A nanobody against nicotinic acid mononucleotide adenyltransferase, mutant by mutant

The target is nicotinic acid mononucleotide adenyltransferase, or possibly one domain of it. The binder, a nanobody, sits on a patch of strands and neighbouring loops.

Target sequence: MKKIIILLIMLSVSFSYAQKERSLNLNKETNLIEVVYYHDNGEVSQTGYYTAEGKLHGEWFSYCNEGNKIVSAKYDNGIKVGKWFYWSGDNLKEVDYSNNAIASVNEWKNSNTSVASNR

Starting nanobody: QLQLVESGGGLVQAGGSLRLSCTASGSYLAAGWFRQGPGKEREFVAVIFWKNDNTYYVDSVKGRFTISRDNAKNTLYLQMNSLKSEDTAVYYCAAAELRPQRLYDYWGKGTRVTVSS

In silico complex, binder last:
């Protein structure tokens, strides 16, 4: 009885542990390491790239548990660059980075009464 | 919590060979070698991926160094041939595990390689 219960608990834990494992793939054409991170529910939480040295590179995306994009980021060999986008509720925030420094910030907010009808 | 222990460093003459080993206390998705020469920043050397044994090397070691692994011993190797004085460095083993905030989240203490002319 106890040995069977312990085995089932260990199998449950092992299965949950395996679902949290990130995915790494070396792309031989770009020599970048492609990564996928997962939420506890198995849905994708982040995608992006590393250099072989382990620096963040290229486009990175983060997703909520429901699969909606919440962050769009860009790195050049570990340095924040380009336009970064953050989605939070009805708010969209854009941050322009130049060499890790914030160059500008723009923010848009959708109103309950009017914003959905524009372009 | 993953522990990495390097061995196999030493003094070797230019043109010689040396094999470094790194024994891991647990599983990893990828593992590799970095090195830091005197007065220099740490630099990437080679990486191998668990799933498909894909490898990548820095240009300066291609054709001279070979990264490999022995799964039964949970050990990573760096075979270094045709050694040059510029290969003199402390060599570090590094690993990518399951859920890091960075690619390489575990590091060994290093093993010294000295290449004499």
């Amino acid at each position: 009885m106890k040995k069977i219960i312990i085995l089932l608990i260990m199998l449950s834990v092992s299965f949950s542990y395996a679902q949290k494992e990130r995915s790494l793939n070396l792309n031989k054409e770009t020599n970048l390491i492609e990564v996928v991170y997962y939420h506890d529910n198995g849905e994708v939480s982040q995608t992006g790239y590393y250099t072989a040295e382990g620096k963040l590179h290229g486009e990175w995306f983060s997703y909520c548990n429901e699969g909606n994009k919440i962050v769009s980021a860009k790195y050049d060999n570990g340095i924040k660059v380009g336009k970064w986008f953050y989605w939070s509720g009805d708010n969209l925030k854009e941050v322009d980075y130049s060499n890790n420094a914030i160059a500008s910030v723009n923010e848009w907010k959708n109103s309950n009464t009017s914003v959905a009808s524009n372009r | 919590q993953l522990q990495l222990v390097e061995s196999g460093g030493g003094l070797v003459q230019a043109g010689g060979s040396l094999r470094l080993s790194c024994t891991a206390s647990g599983s990893y998705l990828a593992a590799g070698w970095f090195r830091q020469g005197p007065g220099k920043e740490r630099e990437f050397v080679a990486v191998i991926f668990w799933k498909n044994d894909n490898t990548y090397y820095v240009d300066s070691v291609k054709g001279r160094f070979t990264i490999s692994r022995d799964n039964a011993k949970n050990t990573l190797y760096l075979q270094m041939n045709s050694l040059k004085s510029e290969d003199t460095a402390v060599y570090y083993c590094a690993a990518a595990e399951l859920r890091p905030q960075r690619l390489y989240d575990y590091w060994g203490k290093g093993t010294r390689v000295t290449v004499s002319s």

Both chains are numbered sequentially, with no antibody numbering scheme. The site includes the target's strand residues L24, N25, L26, N31, I33, Y37, Y50, T51 and G54, and its loop residues E21, R22, K28, A52 and E53. All structures and effects here are computed, not measured by experiment. Each mutant is built on the current lead, initially the starting nanobody, and compared with it.

The L29->Y mutant is predicted to perform worse than the current lead. Leucine rests against the target's R22 and L24, whereas tyrosine leaves the nanobody without a reliable pose. The larger ring may fit poorly here.

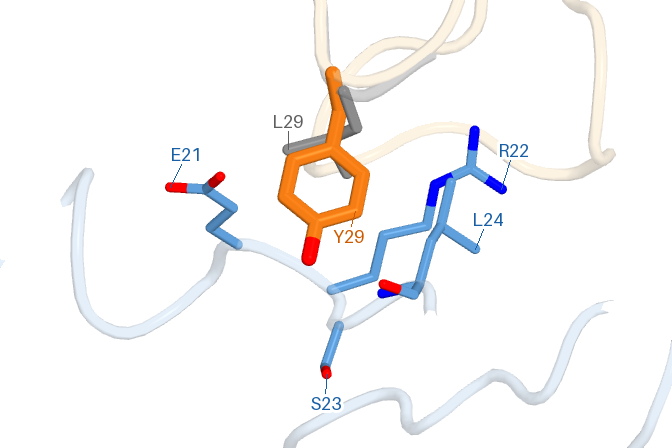
L29->Y laid onto the earlier pose, with the old side chain gray, the new one orange, and target residues E21, R22, S23 and L24 blue. The close-ups each come from a single predicted structure, whose polar contacts are dashed; the discussion ignores those that don't recur across predictions.

The predicted affinity of R102->V comes out far ahead. The backbone here keeps its hydrogen bond to the target's R22 and adds one to Y50, while the binder's R99 and Q101 gain backbone bonds to target R22 and Y37, respectively. A compact, uncharged side chain may help this loop settle. This mutant becomes the current lead.

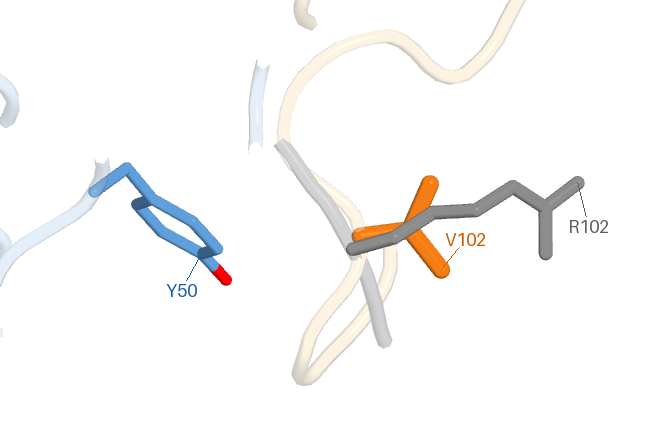
R102->V beside the target's Y50.

If R99->Y is introduced, binding is expected to weaken. Arginine's backbone hydrogen bonds to the target's R22, but tyrosine only grazes R22 and Y37, so the ring seems to offer little in exchange.

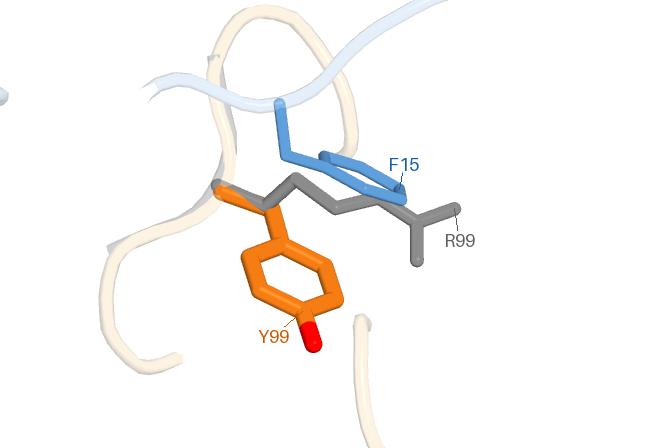
R99->Y with the target's F15, the old binder laid onto the new pose.

Y104->I is modelled to perform far worse than the current lead. Tyrosine hydrogen bonds to the backbone of the target's A52 and lies against E53 and G54. Isoleucine holds no lasting contact, probably because it lacks both the reach and the hydroxyl.

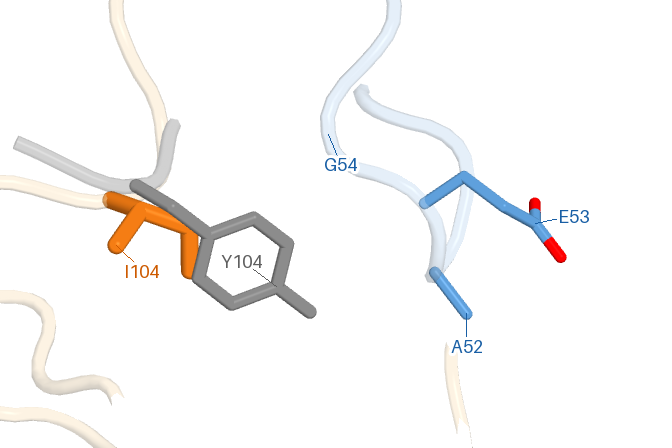
Y104->I with target residues A52, E53 and G54.

The computed affinity of Y56->H comes out about even. Either ring leans on the target's N31 and A52, suggesting that a smaller one suffices. The current lead keeps tyrosine.

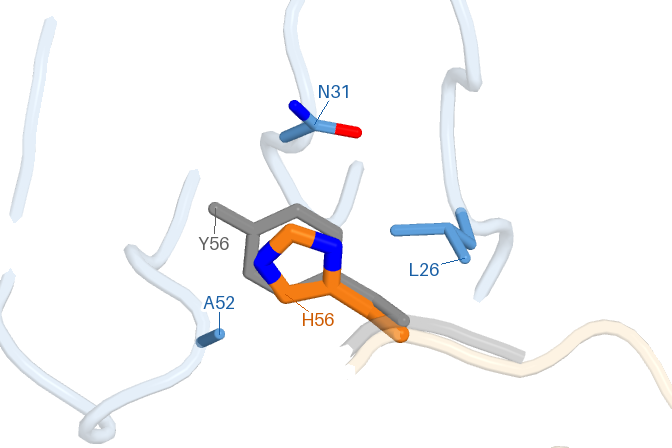
Y56->H with target residues L26, N31 and A52.

With V102->L, the prediction is a large loss of binding. The backbone still bonds to the target's R22, but no longer to Y50. Leucine is hydrophobic too, so valine's advantage probably lies in its shorter shape, branched close to the backbone.

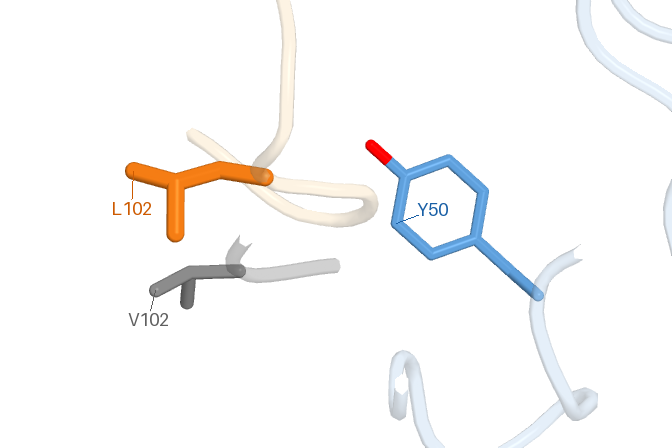
V102->L beside the target's Y50.

The double mutant E97->S and L98->A is predicted to perform better than the current lead. Serine keeps the backbone bond to the target's R22, and alanine still touches E21 while pairing backbone to backbone with R22. The binder's P100 now rests on target R22 and gains backbone bonds to it and Y37, while the binder's R99, Q101 and V102 lose theirs to R22, Y37 and Y50, respectively. Smaller side chains may let the loop rearrange, though neither mutation can be credited alone. Both are carried forward.

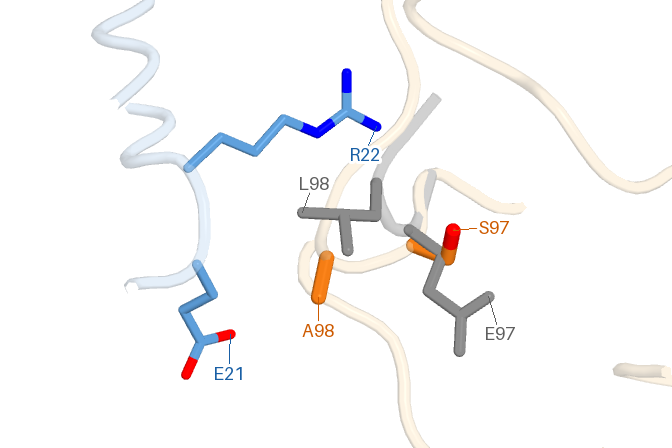
E97->S and L98->A with target residues E21 and R22.

The modelled affinity of F49->M with A98->R comes out level. Methionine keeps the target's L24 and L26 and trades I33 for N25, while arginine adds a salt bridge to E21. The changes may each be neutral or may cancel, and neither is kept.

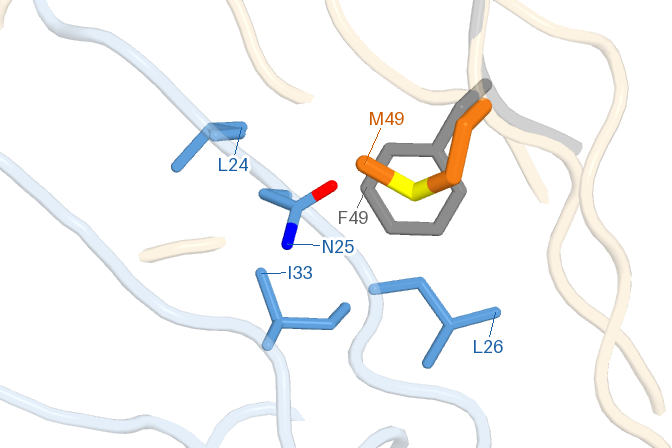
F49->M with target residues L24, N25, L26 and I33.

If P100->D is introduced, predicted binding is essentially unchanged. Proline's packing against the target's R22 goes, but the backbone bonds to R22 and Y37 survive, so the ring appears dispensable. The current lead stays as it is.

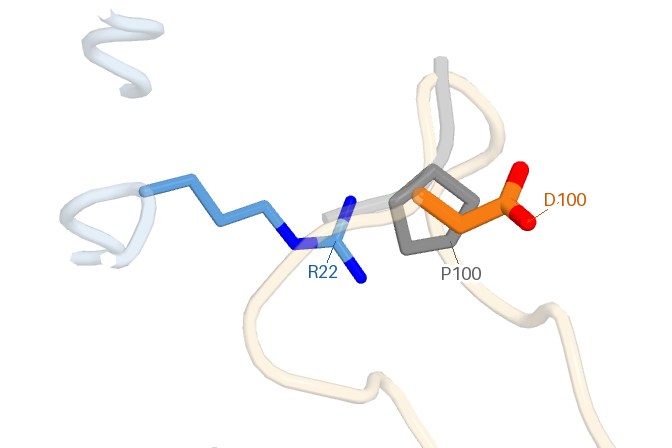
P100->D beside the target's R22.

The mutant combining S97->E and L103->D is predicted to perform far worse, and it cannot be placed on the target with confidence. Leucine had nestled among the target's L24, I33, Y50 and G54. Earlier leads tolerated glutamate at 97, so the likelier cause is aspartate's charge in that largely hydrophobic patch.

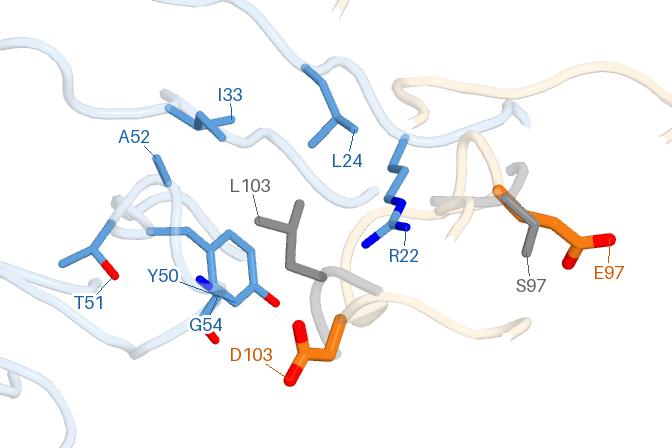
S97->E and L103->D laid onto the earlier pose, with target residues R22, L24, I33, Y50, T51, A52 and G54.

The computed affinity of S97->T with L103->I falls far behind. Both positions keep their partners. Elsewhere, the binder's L29 loses target R22, its Q101 loses target Y37, and its F49 gains target N25. These shifts do not readily explain so large a drop. Both new side chains branch next to the backbone, and either might strain the loop.

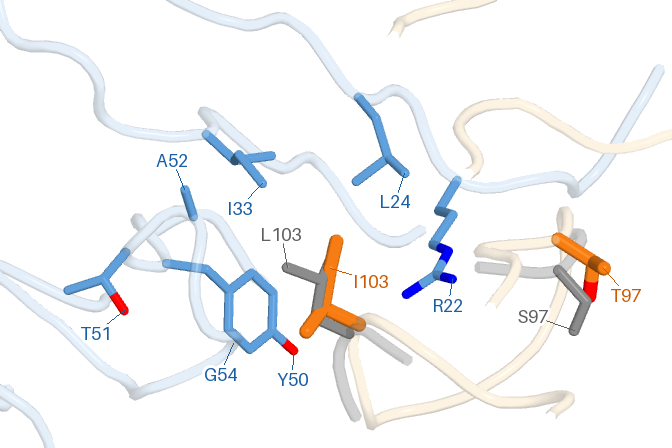
S97->T and L103->I with target residues R22, L24, I33, Y50, T51, A52 and G54.

With Y104->Q, binding is expected to suffer badly, and no dependable pose emerges. Glutamine can form hydrogen bonds, but its flexible chain seems a poor substitute for a rigid ring that lies along the target's E53 and G54 and presents a hydroxyl to A52.

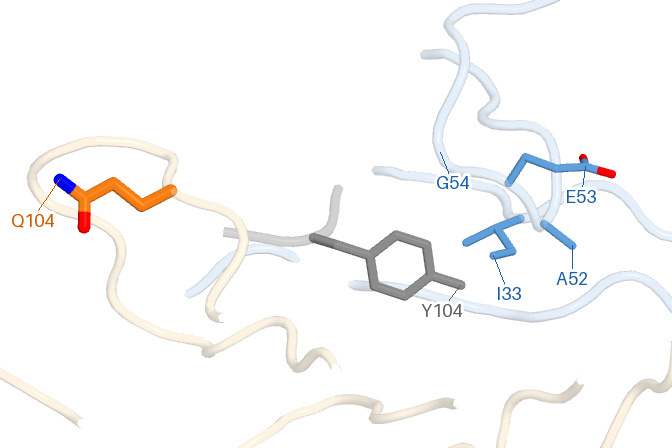
Y104->Q laid onto the earlier pose, with target residues I33, A52, E53 and G54.

N54->Q is modelled to perform on par with the current lead. Glutamine stays against the target's K28 but leaves L26, and the binder's Q101 picks up a hydrogen bond to target Q46. The exchange appears neutral and is not carried forward.

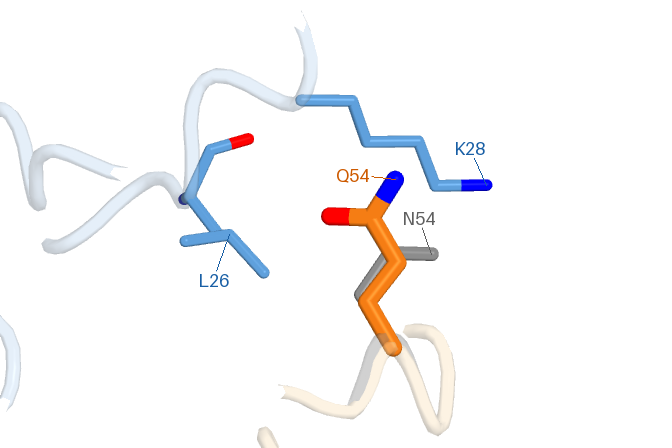
N54->Q with target residues L26 and K28.

The predicted affinity of A98->W with Y104->L comes out far behind. Alanine had met the target's E21 and R22, and tyrosine its A52, E53 and G54, but now the whole pose is uncertain. Losing tyrosine could be explanation enough, though the bulky tryptophan may contribute.

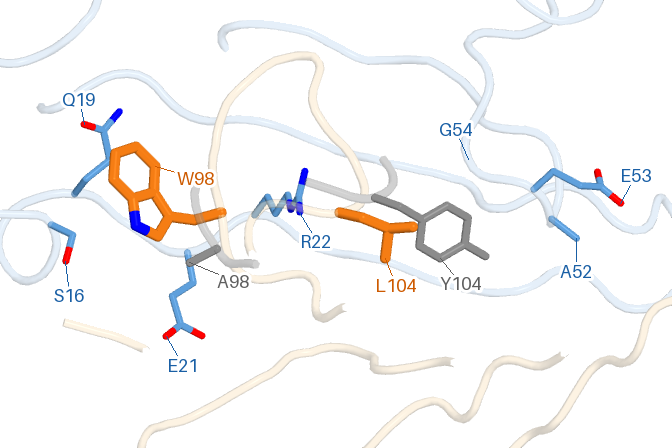
A98->W and Y104->L with target residues S16, Q19, E21, R22, A52, E53 and G54.

If L29->F and N54->Y are introduced, the computed verdict is much weaker binding. Phenylalanine leaves the target's R22 and spreads over L24, N25, L26 and I33, while tyrosine adds a hydrogen bond to N31. The pose shifts, bringing new contacts with target R22 and Y37, but the binder's F34, F44 and F49 lose target E53, A52 and L24, respectively. The added bulk may lever these established rings out of place.

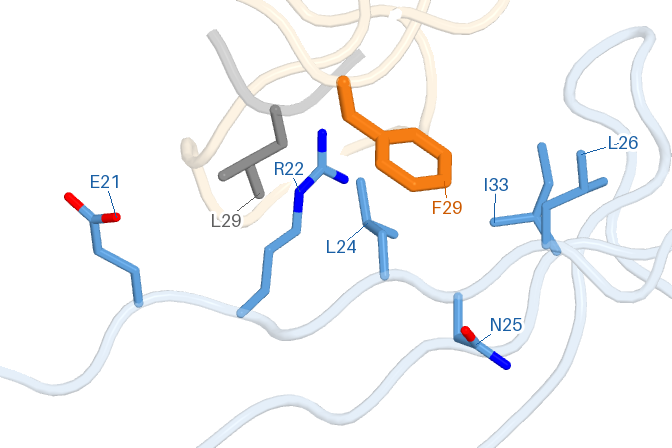
L29->F with target residues E21, R22, L24, N25, L26 and I33.

P100->G is predicted to perform better than the current lead. Glycine keeps the backbone bond to the target's R22, giving up the packing there and the bond to Y37, and the binder's Q101 also leaves Y37. In return, the binder's D105 forms a salt bridge with target R22. Glycine's flexibility may be what lets these charges meet. This mutant becomes the current lead.

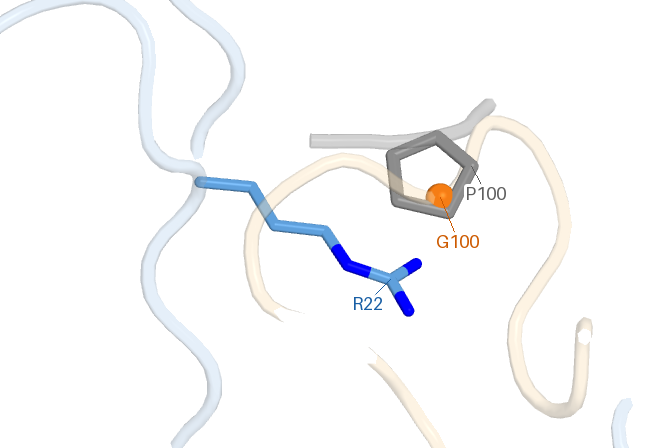
P100->G beside the target's R22.

The modelled affinity of F49->Y with Y104->F comes out far behind. Tyrosine at 49 still covers the target's L24, L26 and I33, but phenylalanine at 104 makes no stable contact. That points to the missing hydroxyl and its bond to target A52, although this pair does not isolate the cause.

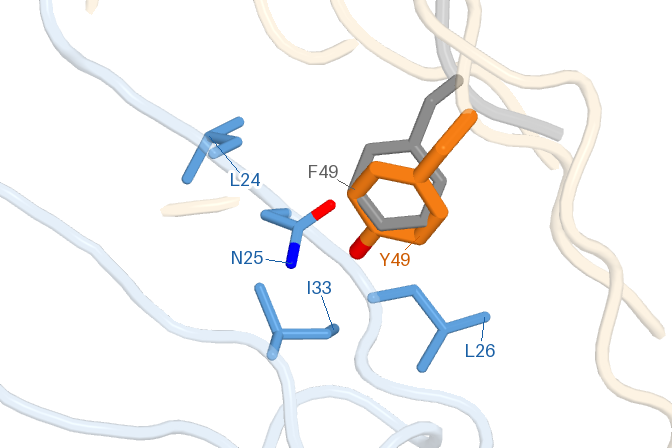
F49->Y with target residues L24, N25, L26 and I33.

The best design of the series carries E97->S, L98->A, P100->G and R102->V. It is predicted to bind far better than the starting nanobody, with a confidently modelled interface.

Final sequence: QLQLVESGGGLVQAGGSLRLSCTASGSYLAAGWFRQGPGKEREFVAVIFWKNDNTYYVDSVKGRFTISRDNAKNTLYLQMNSLKSEDTAVYYCAAASARGQVLYDYWGKGTRVTVSS

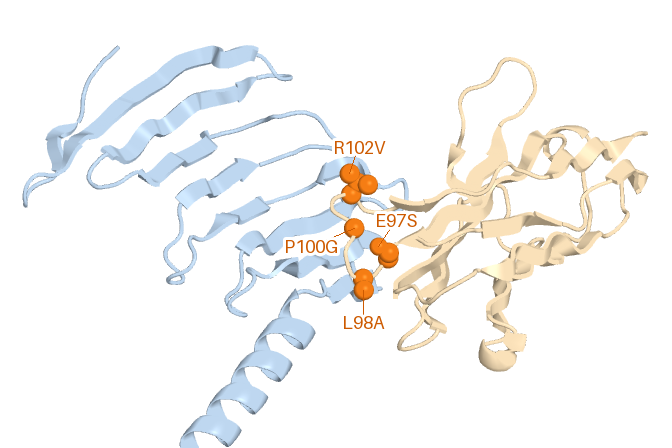
The whole final complex, with the target pale blue, the binder pale orange and the side chains that differ from the start as orange spheres.

The predictions favor a binder that surrounds the target's R22 with backbone hydrogen bonds, here from positions 97, 98, 100, 102 and 103, and offers it an aspartate at 105. That loop does best with small side chains: serine and alanine together at 97 and 98, glycine at 100 and valine at 102. Next to them, the models prefer leucine at 103 for the target's hydrophobic L24, I33 and Y50, and tyrosine at 104 to reach the backbone of target A52.

The remaining packing comes largely from the binder's L29 and F49 around target L24, and its F34 and F44 on the target's A52 and E53 loop. There is some latitude for glutamine at binder position 54 and histidine at 56. The predictions argue against aromatic rings at 29, tyrosine at 99, longer side chains at 102 and replacing Y104, and, on the evidence of double mutants only, against aspartate or isoleucine at 103.